Designing a small helical binder for a Flavobacteriaceae cupin domain protein

How can a small helical protein grip a surface that is partly greasy and partly polar? This site on a cupin domain protein from Flavobacteriaceae combines strands bearing leucine, methionine and tyrosine with loops bearing asparagine, histidine and charged residues. Covering either kind of surface displaces water, and a buried polar group needs a new partner. Every structure and binding outcome here is computed, and none is measured.

Target sequence: MISRKLIYISIVMANVVGCSGTSHLKQQETIFPKGTEITNDHFTGTAWLNMLAPPDGLNTMYAGLVTFEPGARTNWHSHPAGQILIVTQGEGYYQEEGEPKRILRNGETIKCMPNVKHWHGATPNSAVAHIAISDRHQGPAQWYDPVTDNEFLN

Starting binder, 70 residues: SDAERYRLEIIGTLQQQGIDKPEDALKVMKQFLEKVKDIPDAAEFFRELIEEFESLPQAGKEEMLRRMVQ

Backbone model:
């Protein structure tokens, strides 16, 4: 007589095989519009900002959706109060100074610690959108040099 | 008010983009005016903001921008 636990295990194994189709998960479309084109030299390539939640005098945190075309990225920069990035669509690069470049995919989160120099953006072949959460209570971000094509590609 | 909502939004926008040059700030102010042109109190706020900003010499523009993003 096969116990109900053995039947359950068989069902779970079948579901695990069915879950192989999760490799086909479609990228989630963002529920927010792209916003307005960024037109300054702290960004390479084409990007947009939608300011989702601005800071005020009582809550100094702010959150913006940043969308990058393939090849687009920030300069190197740091945040005195740190930053959180939540990828909402596509995939992109993230790199801290002195560390290997990483790929962040839809649904992944990174927490950049205070004053850590980093950059982020799309890949050569994929756009990316992420929510960037920052806090202005310890002052503005500090911006450095553009990310070169060699740094971006290699 | 609509003007206050968009005033907060432009401050956050300038901070998120790291805007630190008067010419870049002016581009953002003009983008906002176009966005809100059909919202009377917000459009008036941005028209006045742009007029005041453009009337300043470079050092004054820099000081005004610094105070906006502080």
């Amino acid at each position: 007589m096969i116990s109900r636990k053995l039947i359950y295990i068989s069902i779970v194994m079948a579901n695990v095989v069915g879950c192989s189709g999760t490799s086909h998960l479609k990228q989630q479309e963002t529920i927010f519009p792209k916003g307005t084109e960024i037109t300054n030299d702290h960004f390479t390539g084409t990007a947009w900002l939608n300011m989702l939640a601005p800071p005020d005098g009582l809550n100094t945190m702010y959150a913006g959706l940043v969308t990058f075309e393939p090849g687009a990225r920030t300069n190197w920069h740091s945040h005195p109060a740190g930053q959180i990035l939540i990828v909402t669509q596509g995939e992109g690069y993230y790199q801290e100074e002195g560390e290997p470049k990483r790929i962040l995919r839809n649904g992944e989160t990174i927490k950049c610690m205070p004053n850590v120099k980093h950059w982020h953006g799309a890949t050569p072949n994929s756009a990316v959108a992420h929510i960037a959460i920052s806090d202005r209570h310890q002052g503005p971000a500090q911006w450095y040099d553009p990310v070169t094509d060699n740094e971006f590609l290699n | 008010s609509d003007a206050e909502r968009y005033r907060l939004e432009i401050i956050g926008t300038l901070q998120q983009q790291g805007i630190d040059k008067p010419e870049d700030a002016l581009k953002v102010m003009k983008q906002f005016l176009e966005k809100v042109k059909d919202i009377p109190d917000a459009a008036e706020f941005f028209r006045e903001l742009i007029e005041e900003f453009e009337s300043l010499p470079q050092a004054g523009k820099e000081e005004m921008l610094r105070r906006m993003v502080q």

In the starting model, the binder's first helix lies across target Leu49, Met51 and Tyr62, while the following loop and second helix meet the target loop from Thr36 to His42. Each mutant is made from, and compared with, the running best, which begins as this design.

1. Problem: Does mutating glutamate 9 to aspartate, in the first helix, weaken predicted binding? Solution: Yes, greatly. Glu9 rests against target Met51, whereas Asp9 only grazes Met51 and Pro54. The charge is unchanged, so the likely cost is the missing methylene, which shortens the reach and leaves less nonpolar surface. Aspartate also suits a helix less well. Glu9 stays.

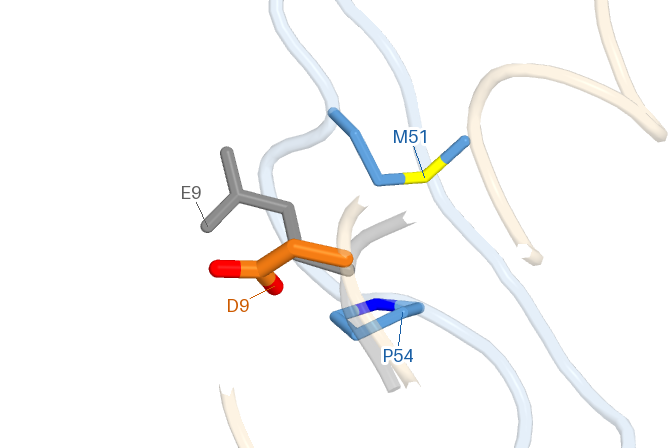
Glutamate 9 to aspartate beside target Met51 and Pro54, with the old side chain gray, the new one orange and target residues blue. Only one of the repeated predictions is pictured each time, with dashes for its possible hydrogen bonds; a bond that most other predictions lack is treated as absent in the text.

2. Problem: Does glutamine 17 to histidine, at the end of the first helix, undermine the running best? Solution: Yes, predicted binding falls sharply. Gln17 lies against target Ile38 and Leu49 and hydrogen-bonds to Asn40, while its backbone bonds to His42. The mutant cannot be placed reliably on the target. A rigid ring may be unable to match both the packing and the hydrogen bonding of a flexible amide. Gln17 stays.

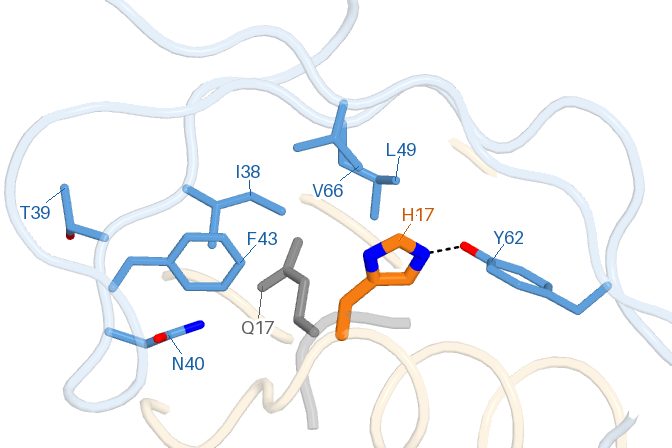
Glutamine 17 to histidine, with target Ile38, Asn40, Leu49 and their neighbours.

3. Problem: Before we order leucine 8 to threonine, in the first helix, is it expected to hurt binding? Solution: Yes, badly. Leu8 covers target Pro54 and Asp56, but Thr8 reaches only Pro54. The binder shifts, and its Glu9 loses contact with target Met51. A short, polar side chain probably gives this end of the helix too little support. We keep Leu8.

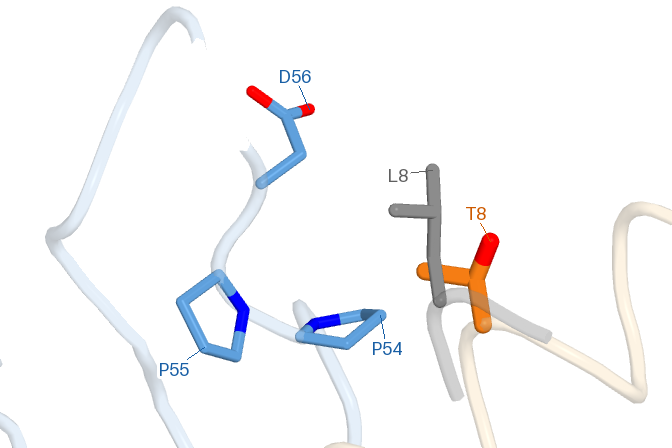
Leucine 8 to threonine, with target Pro54, Pro55 and Asp56.

4. Problem: What is the expected outcome of glutamine 16 to aspartate, in the first helix? Solution: Probably much weaker binding. Gln16 sits among target Leu49, Met51 and Tyr62, and with aspartate the model finds no dependable binding arrangement. A short, charged group is plausibly too costly to strip of water on this largely nonpolar patch. The mutation is dropped.

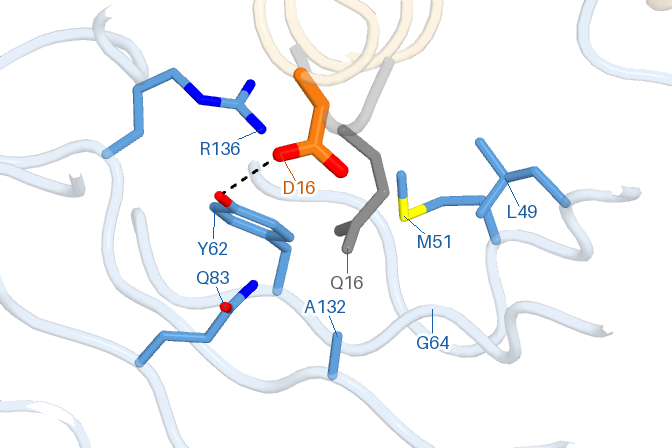
Glutamine 16 to aspartate, with target Leu49, Met51, Tyr62 and nearby residues.

5. Problem: Is glycine 18 to valine, in the loop after the first helix, predicted to bind better or worse than the running best? Solution: Far worse. The Gly18 backbone hydrogen-bonds to target His42, and the valine mutant has no well-defined position on the target. Glycine allows backbone angles that valine resists, so the turn may distort, or the added side chain may simply lack room. Gly18 remains.

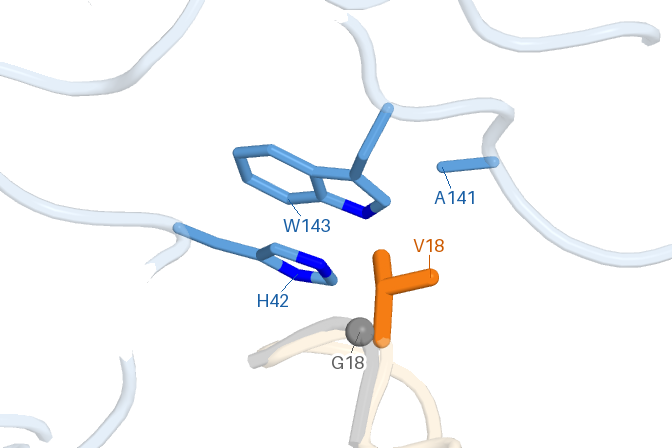
Glycine 18 to valine, overlaid on the earlier design's pose, with target His42, Ala141 and Trp143.

6. Problem: How should glutamine 17 to arginine affect complex formation? Solution: The complex is predicted to be strongly disfavoured. No trustworthy arrangement replaces the glutamine's contacts with target Ile38, Leu49 and Asn40. Arginine can donate hydrogen bonds, but its length and charge probably fit poorly beside these nonpolar residues. Gln17 is retained.

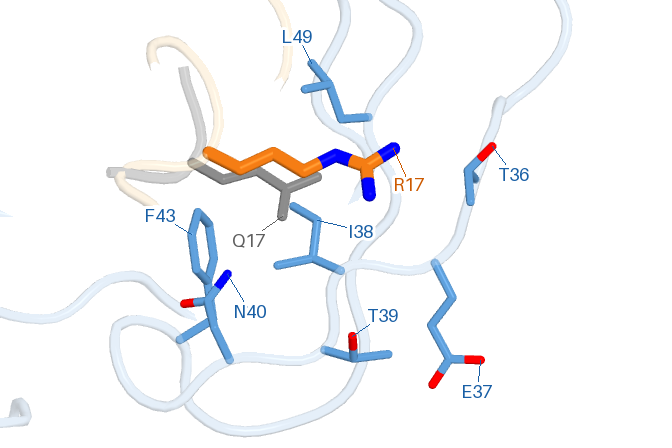
Glutamine 17 to arginine, overlaid on the earlier design's pose, with target Ile38, Asn40, Leu49 and their neighbours.

7. Problem: Does glutamine 17 to methionine make for a weaker predicted binder? Solution: Yes, much weaker, and the model is unsure where the mutant sits. Methionine is near glutamine in size and could in principle cover target Ile38 and Leu49, but it has no amide to offer Asn40. Together with histidine and arginine, this suggests that both shape and polarity matter here. Gln17 stays.

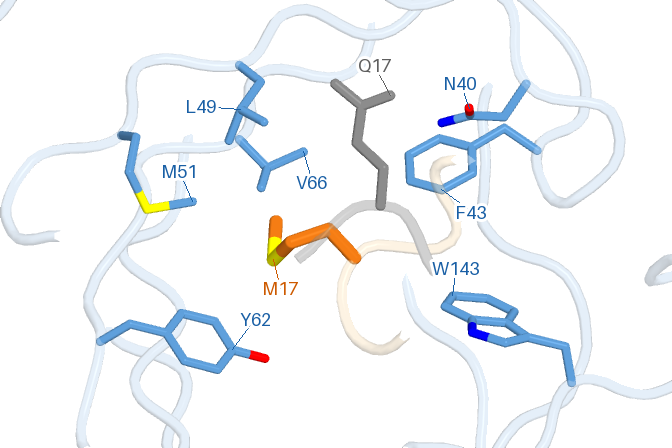
Glutamine 17 to methionine, with target Asn40, Phe43, Leu49 and nearby residues.

8. Problem: Does glutamine 16 to methionine undermine what the running best does well? Solution: No, it builds on it, and predicted binding improves. Met16 keeps the contacts with target Leu49, Met51 and Tyr62 and also reaches Gly64. A flexible, nonpolar chain probably suits this patch better than an amide or aspartate's charge. Binder Gln31 and Phe32 gain packing on target Glu37 and Thr36, respectively, although the backbone hydrogen bonds from binder Gly18 to target His42 and binder Gln70 to target Arg136 drop out. This mutant becomes the running best.

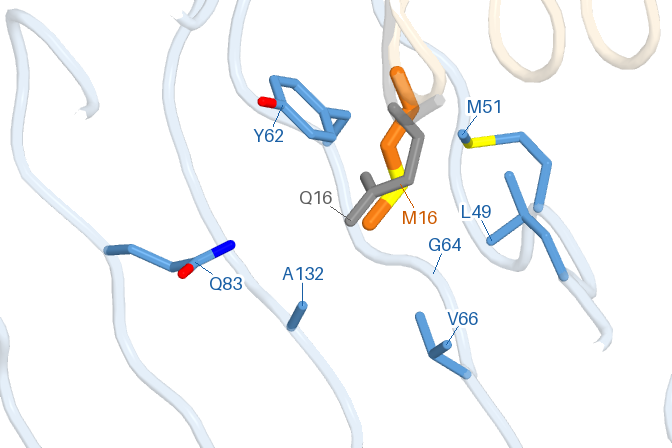
Glutamine 16 to methionine, with target Leu49, Met51, Tyr62, Gly64 and their neighbours.

9. Problem: Before we order isoleucine 19 to valine, in the loop after the first helix, is it expected to hurt binding? Solution: No, it is predicted to help. Ile19 leans on target Asn40, which the smaller Val19 only brushes. The backbone hydrogen bond to target His42 passes from binder Gln17 to Gly18. Less bulk may let the loop settle, though the contacts do not clearly explain the gain. The running best now carries Met16 and Val19.

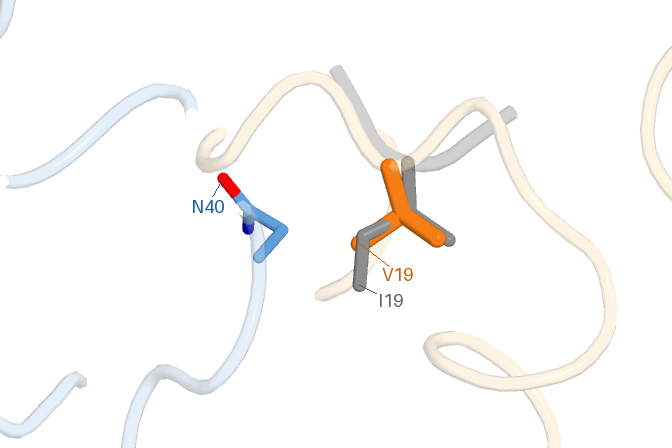
Isoleucine 19 to valine, with target Asn40.

10. Problem: What is the expected outcome of glutamine 70 to tyrosine, at the binder's C-terminus? Solution: Probably diminished binding. In the running best, the Gln70 backbone again hydrogen-bonds to target Arg136, whereas Tyr70 lies against Pro140. The binder shifts: Met16 gains target Ala132, but the second helix loses packing against target Thr36, Glu37 and Thr39. The ring's new contact seems not to repay those losses. Gln70 stays.

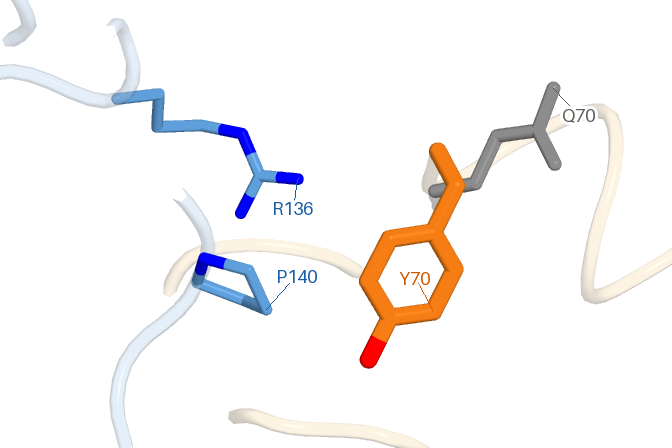
Glutamine 70 to tyrosine, with target Arg136 and Pro140.

11. Problem: Is glycine 12 to isoleucine, in the first helix, predicted to bind better or worse? Solution: Far worse. Gly12 makes only glancing contact with target Met51 and Pro55, and the mutant yields no convincing complex. Light contact need not mean spare room: the helix probably passes too close here to admit a bulky, branched side chain. We keep Gly12.

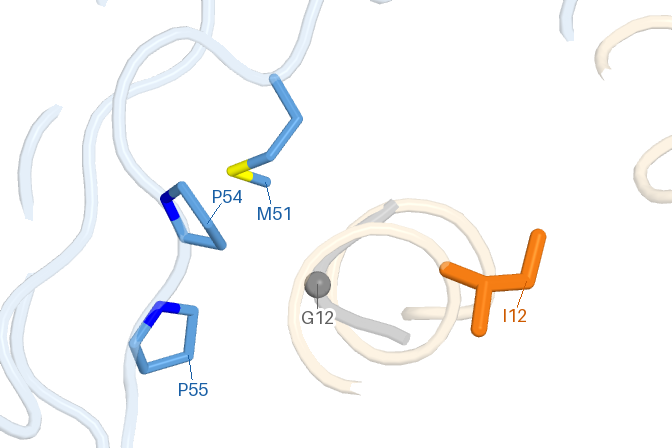
Glycine 12 to isoleucine, overlaid on the earlier design's pose, with target Met51, Pro54 and Pro55.

12. Problem: How should lysine 27 to leucine, in the second helix, affect complex formation? Solution: The complex is predicted to be disfavoured. Both side chains rest against target Thr39, and the only recorded loss is distant, between binder Leu8 and target Asp56. The contacts explain little, though lysine may better suit this polar edge. Lys27 remains.

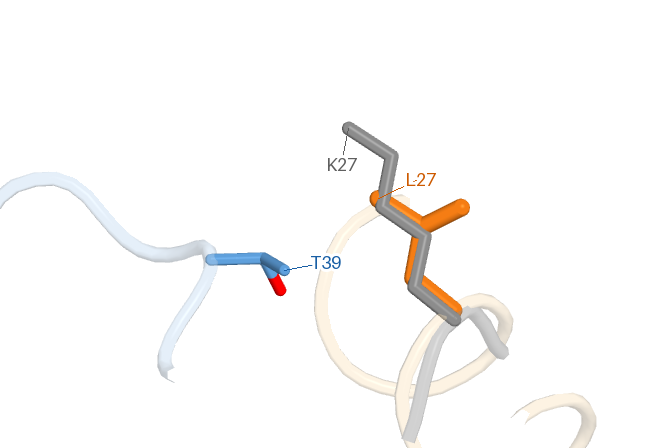
Lysine 27 to leucine, with target Thr39.

13. Problem: Does aspartate 20 to glutamate, in the loop before the second helix, weaken predicted binding? Solution: No, it is about the same. Asp20 sits near the like charge of target Asp41. Glu20 instead skims target His42, and binder Asp24 gains a hydrogen bond to target Thr39. The repulsion was perhaps mild, since water screens exposed charges. The mutation is not carried forward.

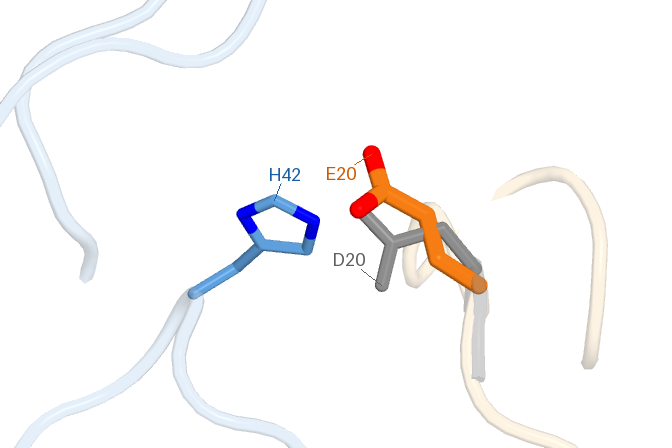
Aspartate 20 to glutamate, with target His42.

14. Problem: Does leucine 8 to tryptophan undermine the running best? Solution: No, it keeps pace in predicted binding. Trp8 gives up target Pro54, keeps Asp56 and adds Pro55, Gly57 and Arg136. Binder Gln15 gains contact with target Tyr62 and a hydrogen bond to Arg136. However, binder Gln17 loses a hydrogen bond to target Asn40, and the second helix loses packing on target Glu37 and Thr39. Gains and losses appear to cancel, so Leu8 stays.

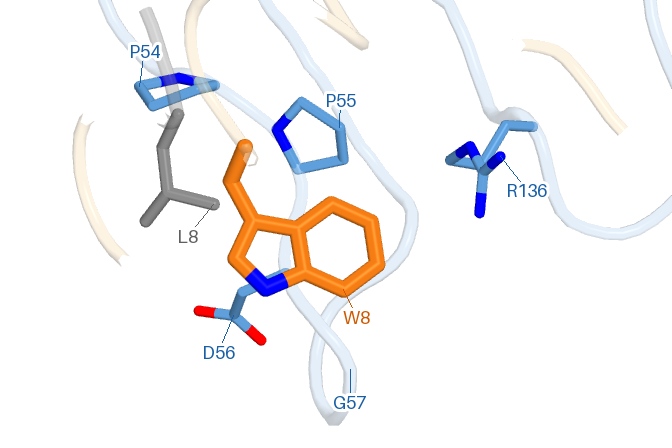
Leucine 8 to tryptophan, with target Pro54, Pro55, Asp56, Gly57 and Arg136.

15. Problem: Before we order glutamine 31 to asparagine, in the second helix, is it expected to hurt binding? Solution: Yes, predicted binding suffers. Gln31 touches target Thr36 and Glu37 and hydrogen-bonds to the Glu37 backbone. Asn31 retains only Thr36, so the same amide on a shorter chain apparently falls short of its partner. Gln31 is retained.

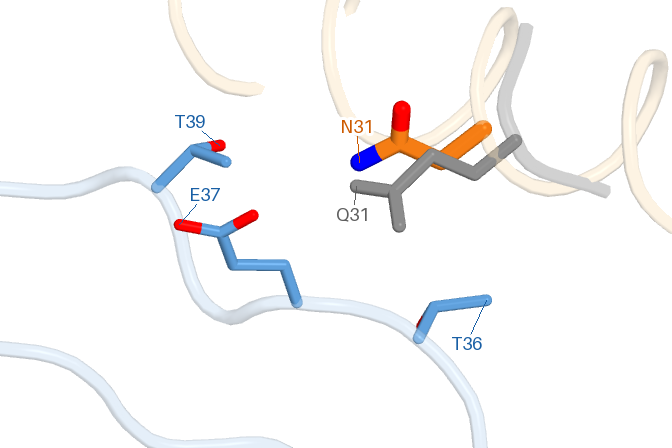
Glutamine 31 to asparagine, with target Thr36, Glu37 and Thr39.

16. Problem: What is the expected outcome of glutamine 17 to asparagine? Solution: Probably much weaker binding. Asn17 keeps target Ile38 and a backbone hydrogen bond to Asn40, but loses Leu49 and the side-chain bond to Asn40. The binder shifts, and its Leu8 leaves target Asp56. An amide alone seems insufficient without glutamine's reach. Gln17 stays.

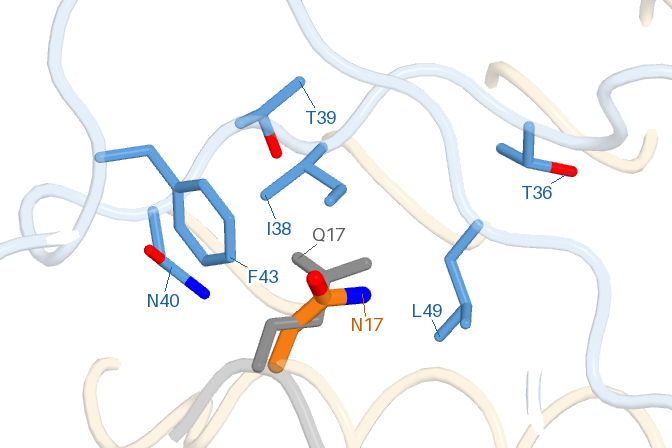
Glutamine 17 to asparagine, with target Ile38, Asn40, Leu49 and their neighbours.

17. Problem: Is aspartate 41 to tyrosine, in the binder's third helix, predicted to bind better or worse? Solution: Neither; it is about the same. Neither side chain makes lasting contact with the target, which probably explains why so large a chemical change matters so little. Binder Met16 gains contact with target Ala132 without evident benefit. The mutation is not kept.

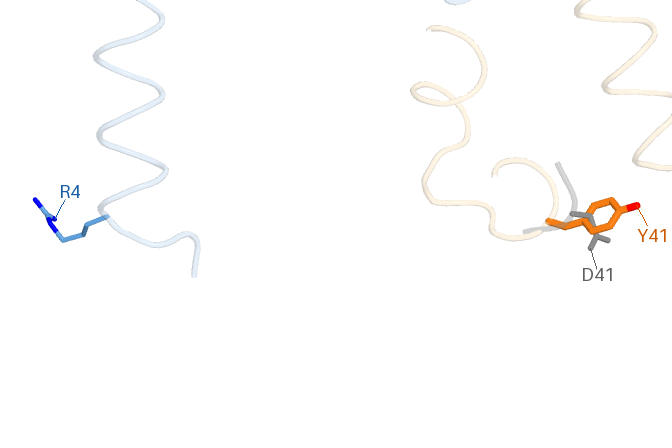
Binder aspartate 41 to tyrosine, with target Arg4.

The best design overall carries glutamine 16 to methionine and isoleucine 19 to valine. It is predicted to bind far better than the start, and its interface is modelled with confidence.

Final binder: SDAERYRLEIIGTLQMQGVDKPEDALKVMKQFLEKVKDIPDAAEFFRELIEEFESLPQAGKEEMLRRMVQ

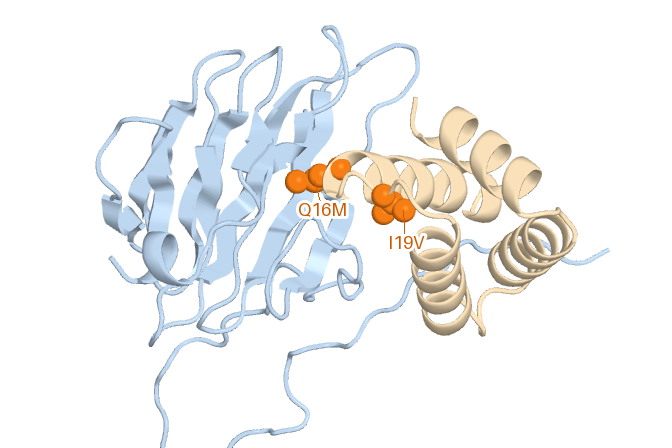
The final complex, with the target pale blue, the binder pale orange and the side chains that differ from the start as orange spheres.

What does this target want from a binder? The predictions favour an interface centred on the end of the first helix. Position 16 does best with flexible, nonpolar methionine against target Leu49, Met51, Tyr62 and Gly64. Position 17 favours glutamine, which spans target Ile38 and Leu49 while hydrogen-bonding to Asn40; histidine, arginine, methionine and asparagine all fare far worse. Around them, the models prefer little bulk: glycine at 12 and 18, and valine over isoleucine at 19.

Farther out, the predictions favour reach: leucine or tryptophan at 8 for the target loop around Asp56, glutamate at 9 for target Met51, and glutamine at 31 for the target Glu37 backbone. Lysine at 27 and glutamine at 70 outperform the more hydrophobic replacements tried, while binder positions 20 and 41 tolerate their mutations without gain. Above all, the predictions argue against aspartate on the nonpolar patch, branched side chains in place of these glycines, and shortening the side chains at 8, 9, 17 and 31.